The target is the PRC barrel domain of ribosome maturation factor RimM from Bartonella henselae.

Target sequence: EDEFYQVDLIGLRVQDCTGRILGEVSGLFNFGAGDLLEMRLNTGKTVLIPFSKAAVLEVCIASGFLVVDPVAAG

Starting antibody Fv, numbered sequentially along each chain: VH: EVQLVESGGGLVQPGGSLRLSCAASEITIGKYEMRWVRQAPGKGLEWVSDILTSRYIHYADSVKGRFSISRDNSKNTMYLQMSDLRAEDTAVYYCARLIVGKYYYSDVWGQGTTVTVSS VL: DIQMTQSPASLSASVGDRVTISCQASQDISYNLNWYQHKPGRAPKLLIFDADNLETGVPSRFSGSGSGTHFTLTISSLQPEDIATYYCLQNLESPRTFGGGTKVEIK

All structures and outcomes here come from comparing computed models of the complex, not from measurement.

## Candidate 1

Heavy K31I with light L92H leaves predicted affinity about the same. Heavy Ile31 rests against target Ala62, and light His92 grazes target Gly19, Arg20 and Ile21. The starting design has no reliable binding geometry to compare these contacts with, and it remains the current lead.

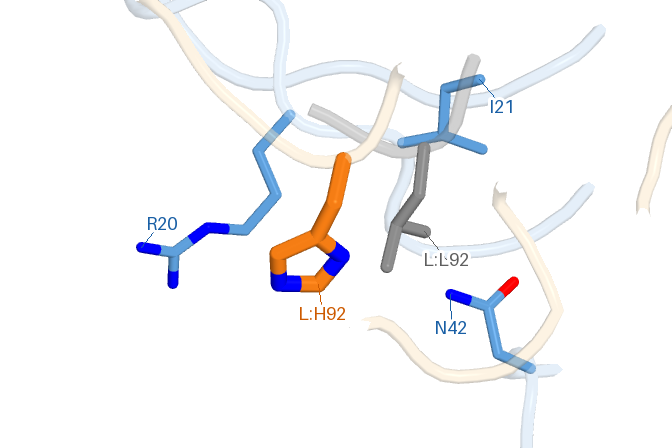
Light L92H near target Arg20, Ile21 and Asn42, with the old side chain gray, the new one orange and target residues blue. In every panel, a dashed line is a polar contact in that particular model; the text follows the consensus of the predictions, so the two can differ.

## Candidate 2

Heavy Y56R is predicted to diminish binding. It replaces an aromatic ring in CDR-H2 with a flexible, positively charged side chain. Neither design docks with confidence, so contacts cannot explain the decline.

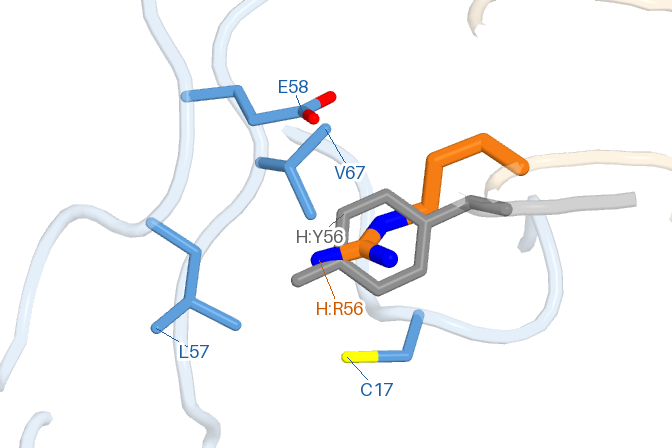
Heavy Y56R near target Cys17, Leu57, Glu58 and Val67.

## Candidate 3

Heavy Y105P is predicted to boost binding greatly, and this candidate becomes the current lead. The complex now has a defined arrangement, although the proline makes no consistent target contact. Proline restricts the backbone, so it may hold CDR-H3 in a shape that lets neighboring residues engage.

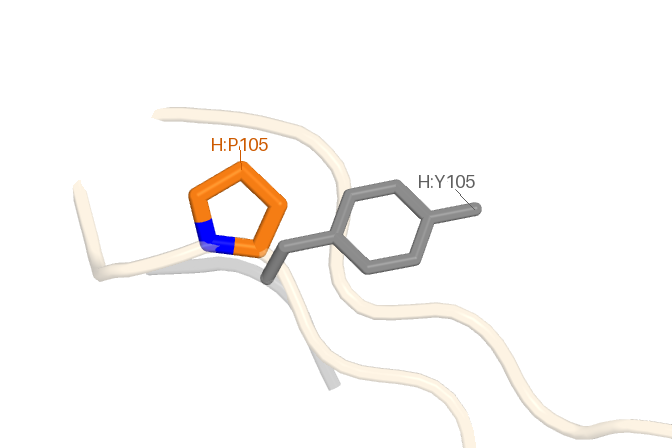
Heavy Y105P, with no target residue near enough to draw.

## Candidate 4

With heavy E33S/L52Y, predicted affinity is far lower. In the current lead, the backbone of heavy Glu33 in CDR-H1 hydrogen-bonds to target Ser63, while heavy Leu52 in CDR-H2 lies against target Gln15 and Phe65. The candidate cannot be placed reliably. Tyrosine may fit poorly in leucine's space, but either mutation could be responsible.

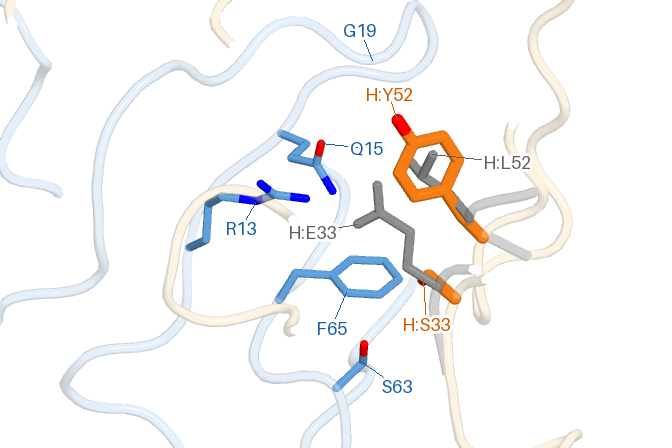
Heavy E33S/L52Y laid onto the earlier pose, near target Gln15, Ser63 and Phe65.

## Candidate 5

Heavy L52T alone is predicted to diminish binding sharply. Leucine's contacts with target Gln15 and Phe65 give way to an uncertain docking. Threonine is shorter and more polar, which suggests that this site needs leucine's nonpolar reach toward the phenyl ring.

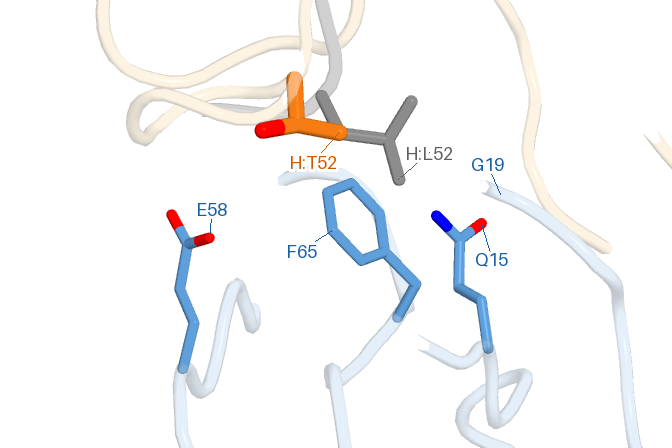
Heavy L52T among target Gln15, Gly19, Glu58 and Phe65.

## Candidate 6

The heavy L52G/V100T candidate is predicted to bind much more weakly and has no settled position. In the current lead, heavy Val100 in CDR-H3 touches target Arg13 and Phe65 and shares a backbone hydrogen bond with target Ser63. Both mutations remove nonpolar surface beside target Phe65, a plausible cost, though their effects are not separated.

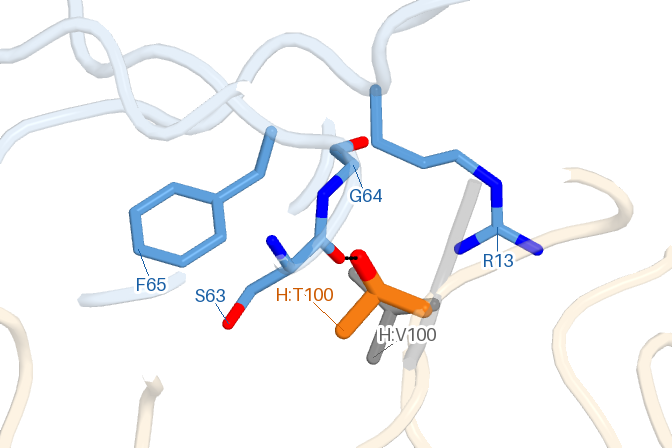
Heavy V100T beside target Arg13, Ser63, Gly64 and Phe65.

## Candidate 7

Heavy L98Q makes the antibody far less likely to bind, by the model. This CDR-H3 leucine hydrogen-bonds to target Ser63 through its backbone, which glutamine could also do, yet no dependable complex emerges. The contacts do not explain this; the leucine side chain may support the loop.

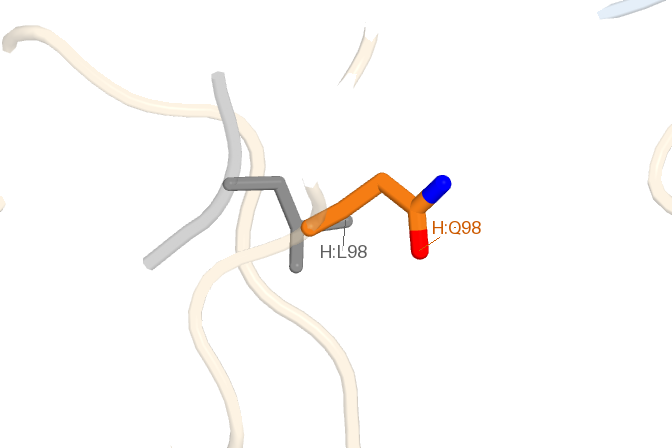
Heavy L98Q, with no target residue within drawing range.

## Candidate 8

Predicted affinity is much lower with heavy G101T. The CDR-H3 glycine only brushes target Gly11, Arg13, Ser63 and Gly64, and with threonine the placement becomes uncertain. A side chain that branches right beside the backbone may be hard to accommodate here.

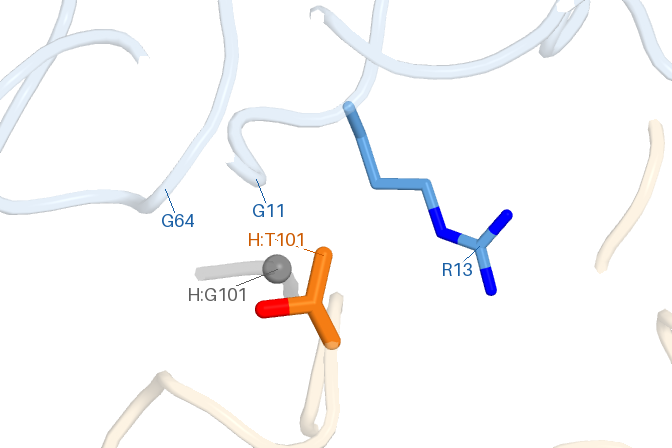
Heavy G101T near target Gly11, Arg13 and Gly64.

## Candidate 9

Heavy T53L with light L92I is predicted to diminish binding severely, leaving no clear docking. In the current lead, heavy Thr53 in CDR-H2 sits against target Glu58 and Phe65. Light Leu92 in CDR-L3 touches target Arg20 and pairs backbones with target Ile21. Altered side-chain shape could disturb either site.

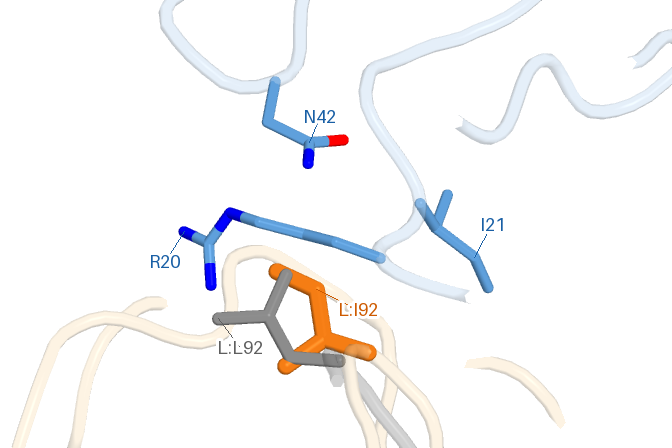
Light L92I beside target Arg20, Ile21 and Asn42.

## Candidate 10

The heavy E33Q/H58N candidate is predicted to bind more tightly and becomes the current lead, retaining heavy Y105P. Heavy Gln33 keeps the backbone bond to target Ser63, adds a hydrogen bond to target Gln15 and meets target Phe65. A neutral amide may suit this partly nonpolar site better than a carboxylate.

In CDR-H2, heavy Asn58 keeps histidine's contacts with target Thr18 but drops its bond to the backbone of target Cys17. Elsewhere, heavy Leu52 reaches target Gly19 and light Ser94 bonds to the backbone of target Thr18, while some packing against target Arg13 and Arg20 is lost. Neither mutation can be credited alone.

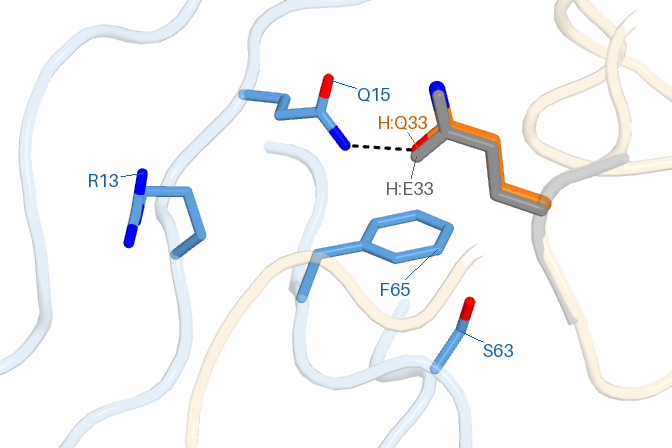
Heavy E33Q among target Arg13, Gln15, Ser63 and Phe65.

## Candidate 11

With heavy I99R, the antibody is predicted to bind far more weakly. The CDR-H3 isoleucine rests on target Ser63, whereas arginine finds no lasting partner. The antibody shifts, and heavy Tyr32 and Gln33 lose their hold on the target's Ala62–Ser63 helical segment. New hydrogen bonds, including one from heavy Thr53 to target Glu58, apparently do not compensate.

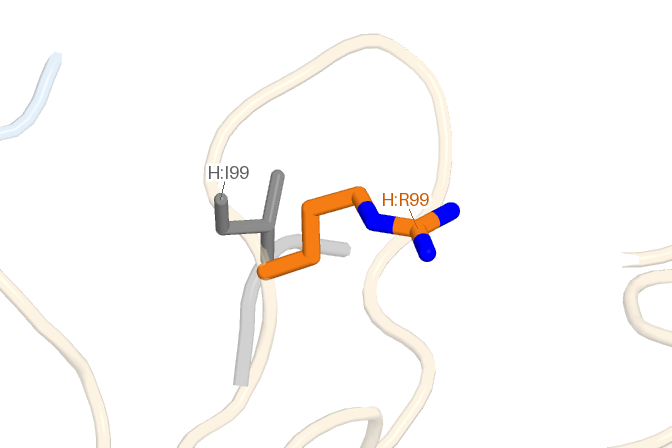
Heavy I99R with the old binder laid onto the new pose and no target residue close enough to draw.

## Candidate 12

Heavy Y56E with light S30T gives a far lower predicted affinity and no trustworthy geometry. In the current lead, heavy Tyr56 lies against target Cys17, Glu58 and Val67, and light Ser30 in CDR-L1 touches target Asn42. Glutamate removes the ring and may repel target Glu58, though the light mutation could contribute.

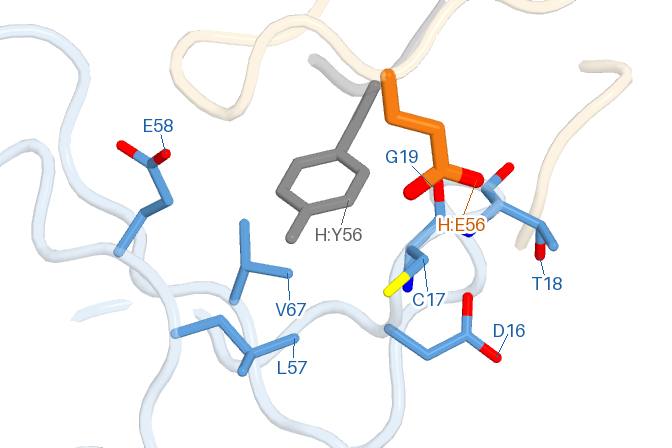
Heavy Y56E laid onto the earlier pose, near target Cys17, Thr18, Glu58 and Val67.

## Candidate 13

By the model, the light D50N/S94D candidate is much less likely to bind, and its placement is unresolved. In the current lead, light Asp50 in CDR-L2 forms a salt bridge with target Arg13, and light Ser94 in CDR-L3 bonds to the backbone of target Thr18. Asparagine lacks the charge for that bridge, and aspartate cannot donate a hydrogen bond as serine does. Either could account for the loss.

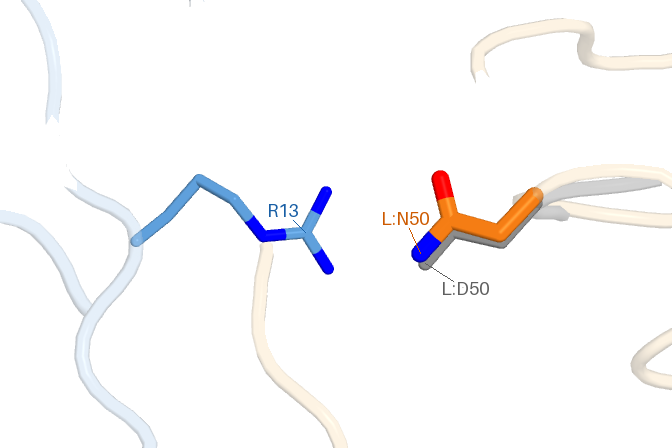
Light D50N laid onto the earlier pose, beside target Arg13.

## Candidate 14

Heavy Y32A/Y56S is predicted to diminish binding greatly. Heavy Tyr32 in CDR-H1 covers target Ala62 and Ser63, while alanine only grazes the latter. Heavy Ser56 trades tyrosine's packing for a hydrogen bond to the backbone of target Thr18, and heavy Leu52 loses contact with target Phe65. The new bond seems a poor substitute for the aromatic surface removed.

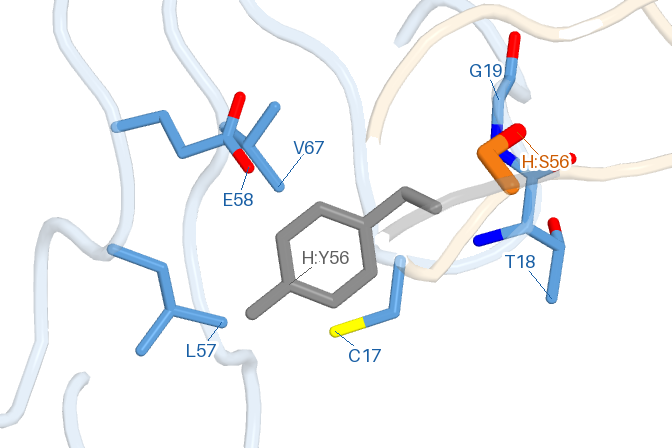
Heavy Y56S near target Cys17, Thr18, Glu58 and Val67.

## Candidate 15

Predicted affinity is higher with heavy G101H and light N32V, and both are carried forward. In place of glycine's backbone bond to target Gly64, heavy His101 bonds to the backbone of target Ile10 and nestles against target Gly11, Leu12 and Gly64. Unlike threonine, histidine does not branch beside the backbone, which may let it fit. Neighboring heavy Lys102 gives up contacts with target Val7, Ile10 and Leu12 but reaches target Glu24.

In CDR-L1, light Val32 touches target Ile21 more faintly than asparagine does, while light Tyr31 gains a hydrogen bond to target Asn42. The improvement cannot be assigned to either mutation alone.

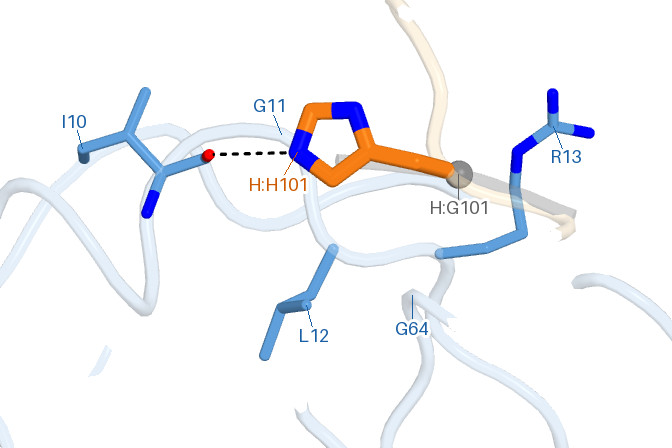
Heavy G101H among target Ile10, Gly11, Leu12, Arg13 and Gly64.

## What the target wants

The best design is candidate 15, which carries heavy E33Q/H58N/G101H/Y105P and light N32V and is predicted to bind far more tightly than the start.

Final sequence: VH: EVQLVESGGGLVQPGGSLRLSCAASEITIGKYQMRWVRQAPGKGLEWVSDILTSRYINYADSVKGRFSISRDNSKNTMYLQMSDLRAEDTAVYYCARLIVHKYYPSDVWGQGTTVTVSS VL: DIQMTQSPASLSASVGDRVTISCQASQDISYVLNWYQHKPGRAPKLLIFDADNLETGVPSRFSGSGSGTHFTLTISSLQPEDIATYYCLQNLESPRTFGGGTKVEIK

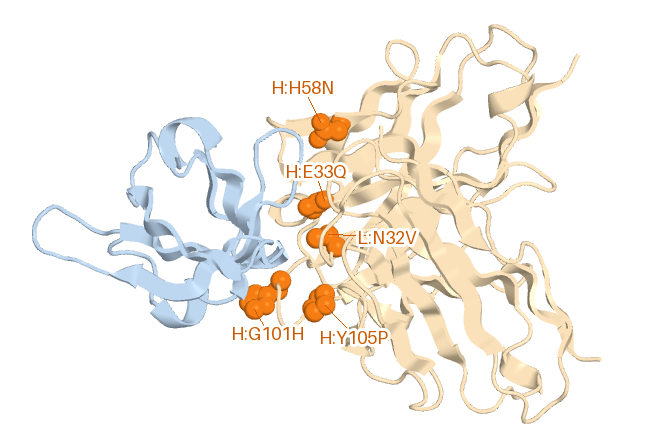
The final complex, with the target pale blue, the binder pale orange and side chains that differ from the start as orange spheres.

The predictions favor uncharged side chains fitted around target Phe65: nonpolar heavy Leu52 and Val100, with polar heavy Gln33 and Thr53. They favor aromatic rings at heavy Tyr32 and Tyr56, aliphatic heavy Leu98 and Ile99, and backbone hydrogen bonds to target Ser63. Heavy Pro105 gives the clearest single gain, probably by shaping CDR-H3, and heavy His101 extends the contact surface.

Around this core, the modelled interface pairs opposite charges: light Asp50 with target Arg13, light Glu93 with target Arg20, and heavy Arg55 with target Glu58. Small polar side chains at heavy Asn58 and light Ser94 bond to the backbone of target Thr18.

Single mutations argue against threonine at heavy 52 or 101, glutamine at heavy 98 and arginine at heavy 56 or 99. With less certainty, paired mutations argue against stripping the heavy tyrosines at 32 and 56, placing an acid beside target Glu58 or neutralizing light Asp50.